Side-chain swaps in an antibody Fv against ABC-three component system middle component 6

The antibody Fv covered a surface of ABC-three component system middle component 6, from Micrococcales, made up of a loop, its flanking helices and a neighbouring pair of strands. All structures and binding effects were predicted by computer, not measured.

Target sequence, possibly a single domain: MTIGSEILEELREPTSVSALWERYNARQRSAAKSRRITFDWFSLALAALYAMRLVDTSDSGYIRRAHVS

Starting Fv: VH: EVQLQQSGAELVRPGASVKLSCTASGFTLTEYFIHWVKQRPEQGLEWIGRIFTEDGSTRYAPKFQDKATITADTSSNTAYLQLSSLTSEDTAVYYCTRDSPSSGNAMAYWGQGTTLTVSS VL: DIQMTQTTSSLSASLGDRVTISCRASQDIRGELNWYQQKPDGTVKLLIYYTSRLQSGVPSRFSGSGSGTDYSLTISNLEQEDIATYFCQQGYSRVYTFGGGTKLEIK

Predicted starting complex, target first:
């Protein structure tokens, strides 16, 4: 399971970056991972999703899946 | 300054319908979640549903699925709540709210409320 | 639906006191818990979002904590303007729900 795919699973509706990070981080704590991804790696993965056109951003500050309305 | 101005108090008969309005100022109603919340006298708050104004998609609490219709008109910067088949259980104050991306999508802005009284 | 329970419906405290208001969810809400203040005139404001994040413009004497199913709002150094009803609300599920509210009075 990739960081990007985990981010997309938490992106069920238009979501702010801070809310999405909190959901991702809560996911890591629940999974009891011995090694947790930092905000820097989360941000890089999110930027990669944007570059791959899997997510969009809005002028109002939401992130959403590129193929959903 | 972000404000939500709600329409005035309504007194209606059972069985009728009513359409409450919520007009935005200080922002354009183009890409936000607008929620509606019900509060009966001496009772807590109930979430009715919400609309995302960019695509018009809605979601309702099951209790309100057949009672409420939420719409938005971006040209007039106004969101609406229509309630049908009114009964005394619909007597309440109704709030419209807007979320904020900078506040984790929480309902950061609230209108002043509209009092609806359903009476024979 | 996720039920939110505030077992204390009203609370009385003195100016300068520290007060804690509890909120329990019927299932894990993974920290997606908000707090709202409703003044006697009906005005509602967001205080805390995502368990512990302070909303802009809210005094630092307000704080939130919790995880899983158990959450709390703490008000330190109570002031007269804190007379209000406080509601918790979960944003985790597709259907938002509120706690029953806790009315705070100052003696």
């Amino acid at each position: 399971m990739t960081i990007g795919s985990e981010i997309l699973e938490e992106l069920r509706e238009p979501t702010s970056v801070s809310a999405l990070w909190e959901r991702y981080n809560a996911r890591q704590r629940s999974a009891a991972k011995s090694r947790r991804i930092t905000f820097d790696w989360f941000s890089l993965a999110l930027a990669a999703l944007y570059a791959m056109r899997l997510v969009d951003t809005s002028d109002s500050g939401y992130i959403r899946r590129a193929h959903v309305s | 300054e972000v404000q939500l101005q709600q329409s005035g108090a309504e007194l209606v008969r059972p069985g009728a319908s009513v359409k409450l309005s919520c007009t935005a100022s200080g922002f354009t109603l183009t890409e936000y979640f607008i929620h509606w919340v019900k509060q009966r006298p001496e009772q807590g708050l109930e979430w009715i549903g919400r609309i995302f104004t960019e695509d018009g998609s809605t979601r309702y609490a099951p209790k309100f699925q057949d009672k409420a219709t939420i719409t938005a008109d971006t040209s007039s910067n106004t969101a609406y709540l229509q309630l049908s088949s009114l009964t005394s259980e619909d007597t309440a104050v109704y709030y419209c709210t807007r979320d904020s991306p900078s506040s984790g999508n929480a309902m950061a802005y609230w209108g002043q409320g509209t009092t609806l009284t359903v009476s024979s | 639906d996720i039920q939110m329970t505030q077992t204390t419906s009203s609370l009385s405290a003195s100016l300068g006191d520290r007060v804690t208001i509890s909120c329990r969810a019927s299932q894990d809400i993974r920290g997606e818990l908000n707090w709202y203040q409703q003044k006697p005139d009906g005005t509602v404001k967001l205080l805390i979002y995502y368990t512990s994040r302070l909303q802009s413009g809210v005094p630092s004497r307000f704080s939130g904590s919790g995880s899983g199913t158990d959450y709390s709002l703490t008000i330190s150094n109570l002031e007269q303007e804190d007379i209000a009803t406080y509601f918790c609300q979960q944003g985790y599920s597709r259907v938002y729900t509120f706690g029953g509210g806790t009315k705070l009075e100052i003696k």

Numbering is sequential along each chain. Antibody residues are marked heavy or light, and unmarked residues belong to the target. Each round was compared with the reference, the best design up to that point.

Round 1. The swaps were heavy F33M and light Y92E. Heavy F33, in CDR-H1, lay against E13, P14 and Y62, while light Y92, in CDR-L3, had no lasting contact. Following these swaps, the Fv was predicted to bind more tightly, and it became the reference. The methionine still met P14 and Y62 and added a backbone hydrogen bond to Y62. The glutamate engaged R12 through a salt bridge and a backbone hydrogen bond. Either change could explain the gain.

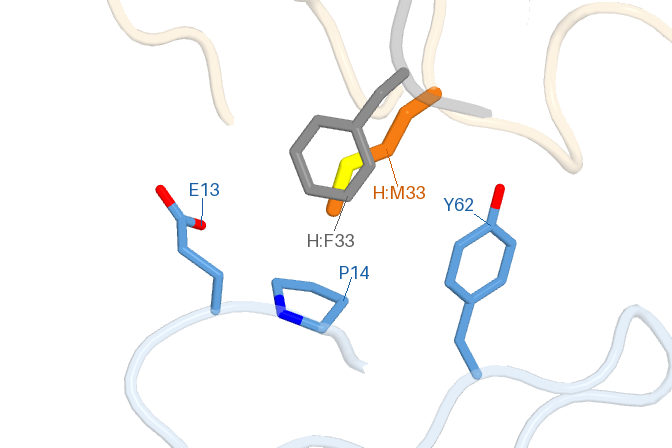
Heavy F33M near E13, P14 and Y62, with the old side chain gray, the new one orange and target residues blue. In every panel, a dashed line is a polar contact in that particular model; the discussion ignores those that don't recur across predictions.

Round 2. Heavy D55Q was paired with heavy D99I. Heavy D55, in CDR-H2, grazed P14 and R64, and heavy D99, in CDR-H3, touched and hydrogen-bonded to Y62. According to the model, the pair likely diminished binding greatly, and it was dropped. The variant could not be placed reliably on the target. Isoleucine's inability to hydrogen-bond through its side chain was one possible cause.

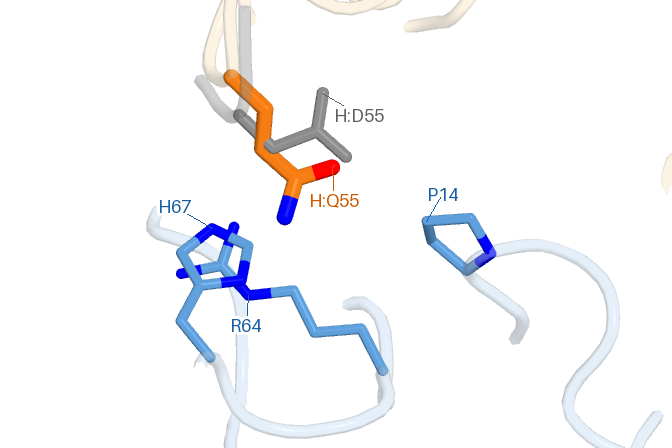
Heavy D55Q with P14, R64 and H67.

Round 3. Heavy Y32D replaced a ring resting on S60 and Y62, and heavy R59N replaced a salt-bridge partner of E13. The modelled interface was plausibly as stable as before, so the reference stayed. The aspartate only brushed Y62, but the asparagine hydrogen-bonded to E13, and heavy E31 gained contacts with S58 and D59. These may have offset the losses.

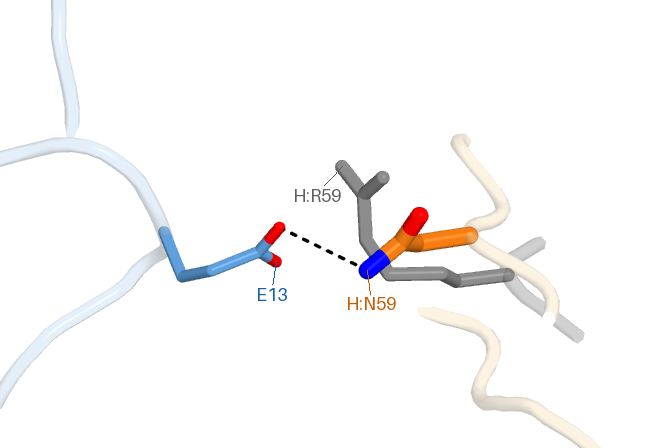
Heavy R59N beside E13.

Round 4. The swaps were heavy M33L, at the contact with P14 and Y62, and heavy N105V, where the CDR-H3 asparagine touched T15 and hydrogen-bonded to the S16 backbone. In prediction, the variant looked neither better nor worse as a binder and was not kept. The leucine retained only its packing against Y62, and the valine found no stable partner. New contacts from heavy E54 to S58 and D59 perhaps compensated.

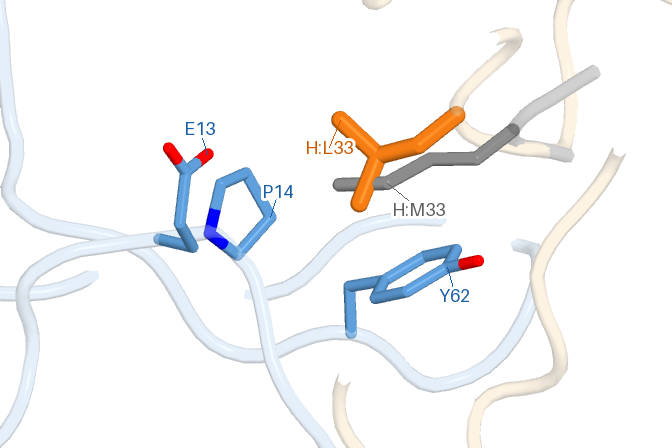
Heavy M33L with E13, P14 and Y62.

Round 5. Heavy Y32W and heavy D99R altered neighbours of Y62: the tyrosine lay against it and S60, and the aspartate hydrogen-bonded to it. With both swaps, the Fv was expected to bind far less tightly, and the reference stood. No dependable complex emerged. Larger side chains and a reversed charge may have been too much to accommodate around Y62.

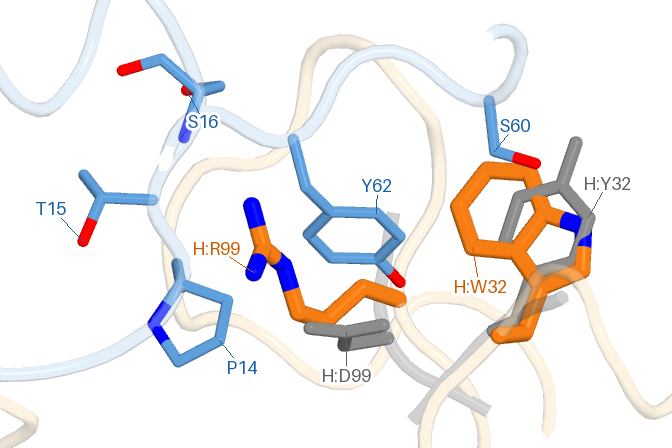
Heavy D99R and heavy Y32W laid onto the earlier design's pose, with P14, T15, S16, S60 and Y62.

Round 6. Heavy D99R again replaced the hydrogen-bond partner of Y62, this time with heavy G104Q, at a glycine that skimmed S16 and A19. The model indicated that binding was likely diminished, and the pair was discarded. The arginine hydrogen-bonded to S16 and Y62, and the glutamine met T15. However, the Fv shifted and heavy Y32 lost S60 and Y62, suggesting that the added bulk fitted only at the expense of existing contacts.

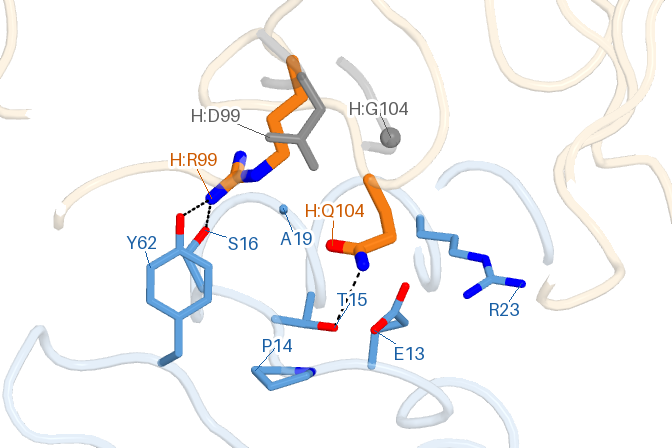
Heavy G104Q and heavy D99R near T15, S16 and Y62, with the old binder laid onto the new pose.

Round 7. The swaps were heavy R50N and light R30K. Heavy R50 formed a salt bridge with E13, while light R30 formed one with E10, rested on A26 and sat near the like-charged R12. The computed interface was plausibly less stable, leaving the reference unchanged. The asparagine and light Y96 hydrogen-bonded to E13, but the lysine made only glancing contact with A26 and R29. Losing salt bridges to both glutamates probably outweighed the new bonds.

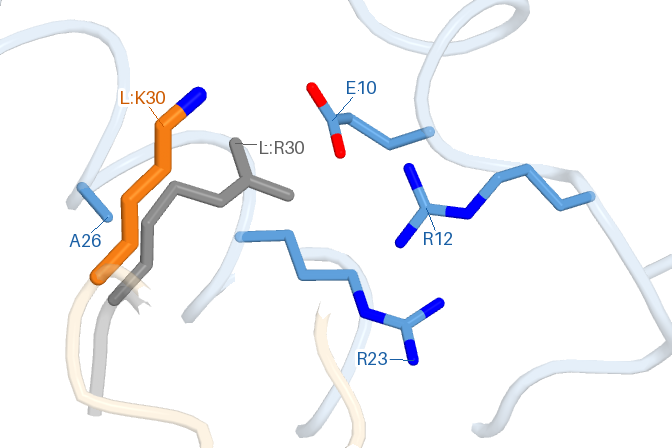
Light R30K among E10, R12, R23 and A26.

Round 8. Heavy F52I replaced a ring set against P14 and Y62, and heavy N105L replaced the asparagine contacting T15 and S16. As modelled, the variant looked level with the reference and was not adopted. The isoleucine reached only P14, while the leucine lay against T15, S16 and Y62, perhaps restoring cover to the tyrosine. Light E92 lost its bonds to R12 without an evident net cost.

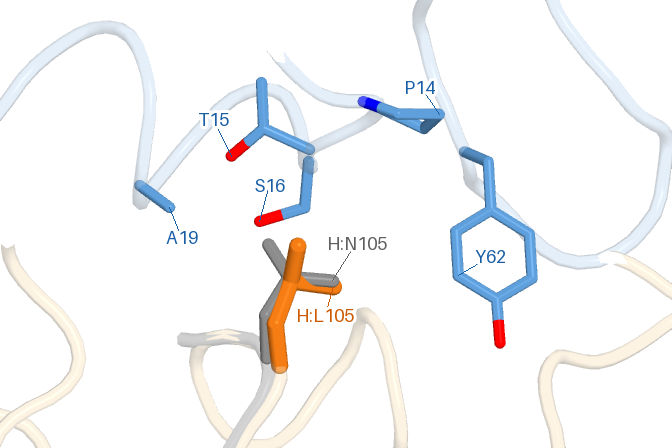
Heavy N105L with P14, T15, S16, A19 and Y62.

Round 9. Heavy D99F, at the hydrogen bond to Y62, was combined with light R94N, at an arginine lying against E13. After these swaps, predicted binding was much weaker, and neither was kept. The model found no convincing placement. Every variant lacking heavy D99 had fared worse, suggesting that this site suited a small acidic residue, although a second swap was always present.

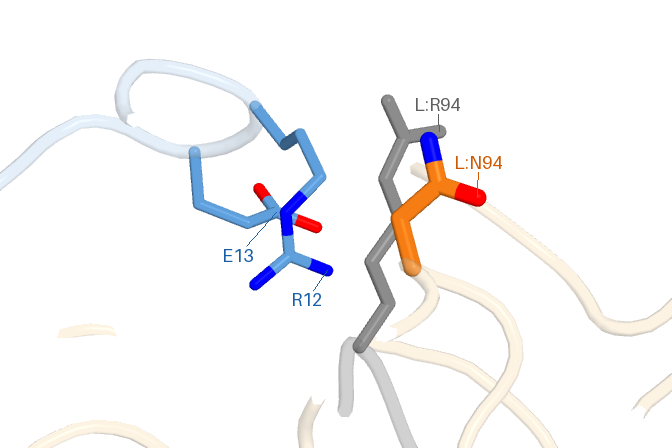
Light R94N beside R12 and E13.

Round 10. The swaps were heavy M33I, at the contact with P14 and Y62, and light E92R, at the salt bridge to R12. By the model's account, they likely had no net effect on binding, and the reference remained. The isoleucine reproduced the methionine's contacts. The arginine paired with E10 instead, though it lay near the like-charged R23. This mixed patch of target charges apparently offered a partner for either sign.

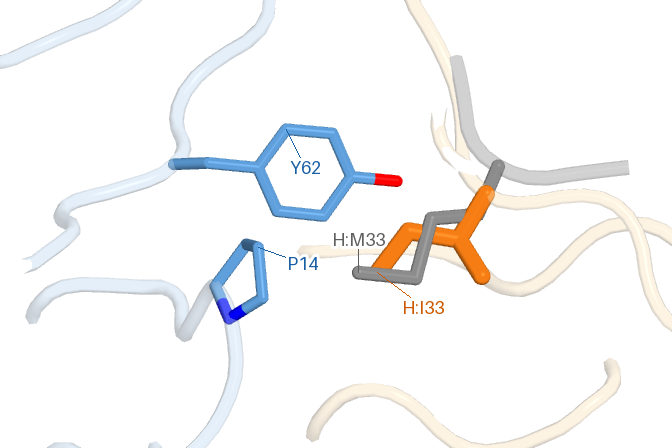
Heavy M33I with P14 and Y62.

Round 11. Heavy D55Y and heavy G104D changed residues in faint contact with the target, the first with P14 and R64, the second with S16 and A19. The predicted interface was plausibly less stable, and the variant was set aside. The tyrosine spread over P14, S58, Y62 and R64, and the aspartate bonded to R23 and the S16 backbone. Yet the Fv moved, breaking the hydrogen bond from heavy M33 to Y62 and the contact of heavy P101 with G61. That displacement may have cost more than the additions returned.

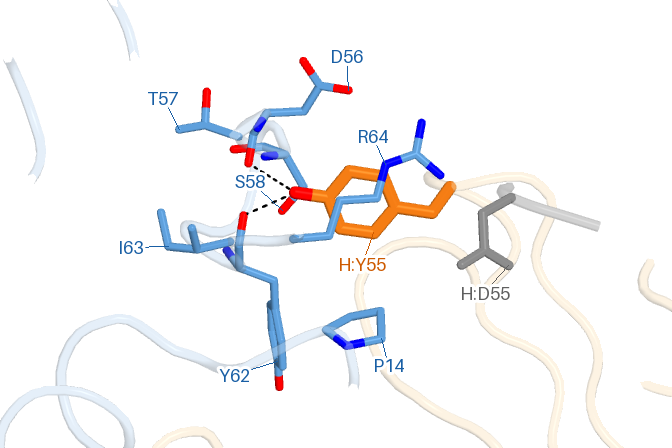
Heavy D55Y with P14, S58, Y62, R64 and nearby residues.

Round 12. Heavy F52L removed the ring against P14 and Y62, and heavy E54V removed a glutamate just reaching S58. The variant looked like a worse binder in the model and was not retained. The leucine held only P14, the valine scarcely met R64, and heavy M33 lost its hydrogen bond to Y62. Unlike in round 8, no new side chain covered Y62, which may explain the difference.

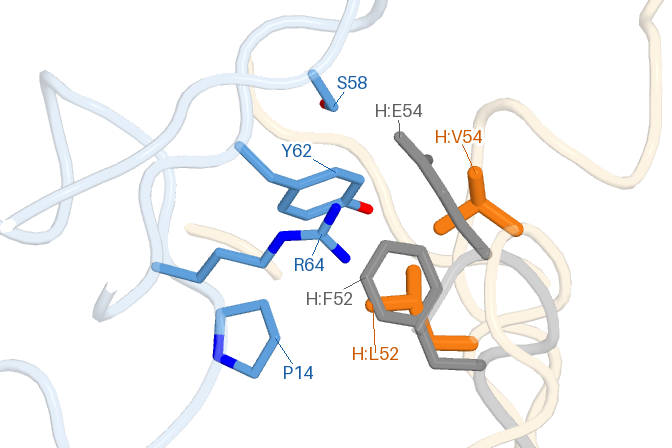
Heavy F52L and heavy E54V with P14, S58, Y62 and R64.

Round 13. Heavy D55W, at the light contact with P14 and R64, was paired with light E32D, at a glutamate that lay along R23 and formed a salt bridge with it. Following these swaps, the Fv was predicted to bind more tightly and became the reference. The tryptophan covered P14 and the strands from D56 to S58 and Y62 to R64. The shorter aspartate preserved the salt bridge, and heavy P101 gained a backbone hydrogen bond to S18. Broader packing without a shift in pose may have helped, but neither swap was tested alone.

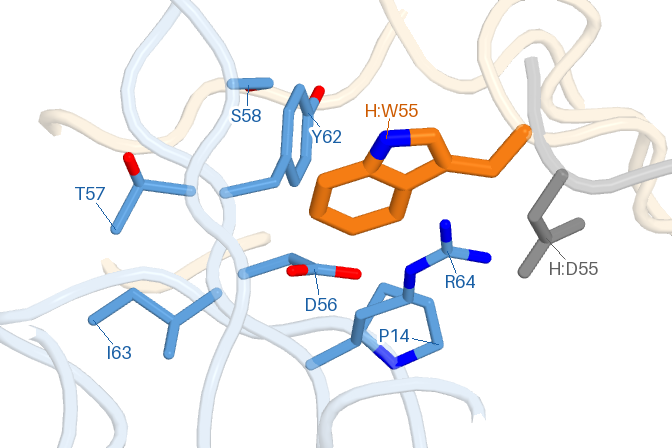
Heavy D55W with P14, D56 to S58 and Y62 to R64.

Round 14. Heavy W55D took away the tryptophan covering P14 and the strands, and heavy S103I replaced a CDR-H3 serine with no persistent contact. The model suggested that the pair likely enhanced binding, and it became the reference, with light D32 retained. Heavy D55 and E54 both formed salt bridges with R64. The backbones of heavy I103 and G104 took over hydrogen bonding to S16 from heavy P101 and N105. The isoleucine may have acted by reshaping the loop, and the tryptophan proved dispensable in this setting.

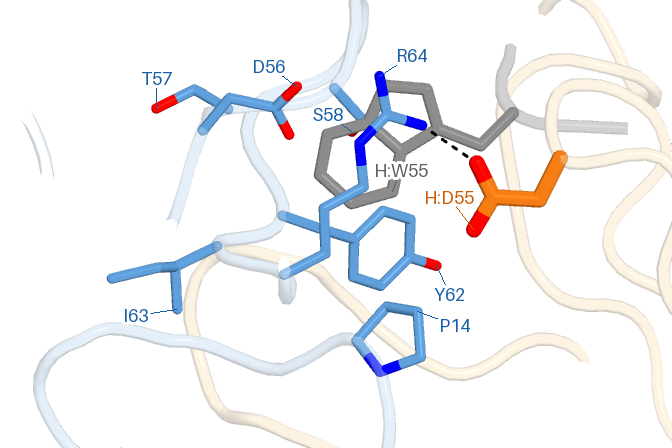
Heavy W55D with P14, R64 and the surrounding residues.

Round 15. Heavy M33F and light E92Y restored starting residues. The methionine touched E13, P14 and Y62, with a backbone hydrogen bond to Y62, and the glutamate now bonded to R12 and R23. The modelled interface was plausibly far less stable, so both swaps were rejected. The phenylalanine and heavy Y32 both lost Y62, and the light-chain tyrosine had no settled partner. This mirrored round 1, again without separating the contributions of packing and charge.

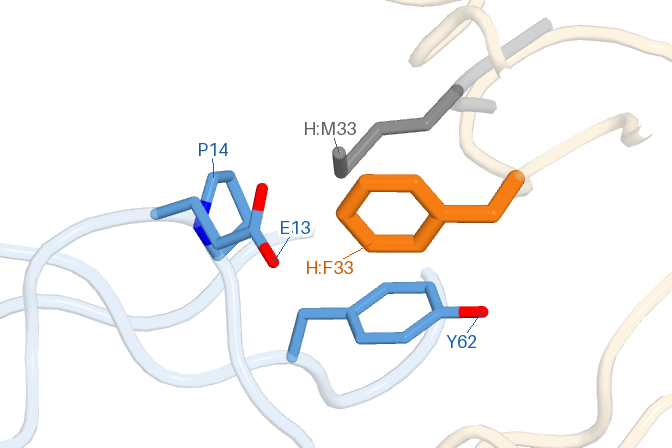
Heavy M33F with E13, P14 and Y62.

The best design overall came from round 14. It carried heavy F33M and S103I and light E32D and Y92E, and was predicted to bind far better than the starting Fv, with a confidently modelled interface.

Final Fv: VH: EVQLQQSGAELVRPGASVKLSCTASGFTLTEYMIHWVKQRPEQGLEWIGRIFTEDGSTRYAPKFQDKATITADTSSNTAYLQLSSLTSEDTAVYYCTRDSPSIGNAMAYWGQGTTLTVSS VL: DIQMTQTTSSLSASLGDRVTISCRASQDIRGDLNWYQQKPDGTVKLLIYYTSRLQSGVPSRFSGSGSGTDYSLTISNLEQEDIATYFCQQGESRVYTFGGGTKLEIK

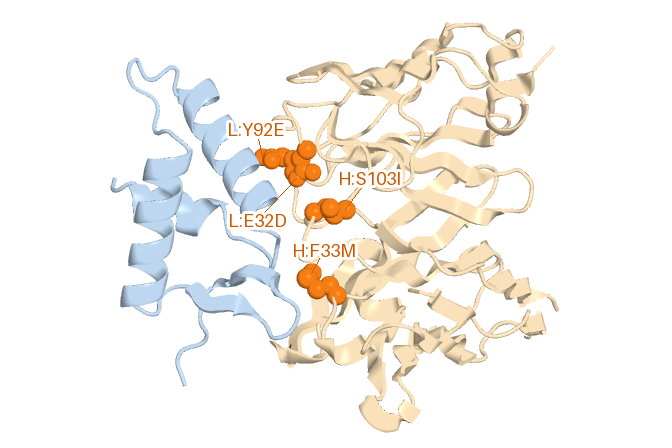
The final complex, with the target pale blue, the binder pale orange and side chains that differ from the start as orange spheres.

The predictions favored a heavy chain fitted closely around P14 and Y62, with an aliphatic residue at heavy 33, aspartate at heavy 99, and nonpolar cover from heavy F52 and P101. They also favored CDR-H3 backbone hydrogen bonds to S16. Around this centre, the preferred design matched the target's charges: heavy R50 and R59 with E13, light R30 with E10, light R53 with E22, heavy E54 and D55 with R64, and light D32 and E92 with R23. Heavy 32, 59 and 105 tolerated some change, and light 92 accepted either charge.

Because swaps came in pairs, the cautions are inferences. The predictions argued against replacing heavy D99 with a bulky or basic residue, enlarging heavy G104, leaving Y62 less covered, giving up the heavy R50 and light R30 salt bridges together, and having aromatic rings at both heavy 33 and light 92. Extra contacts were not favored when they came with a shift of the whole Fv.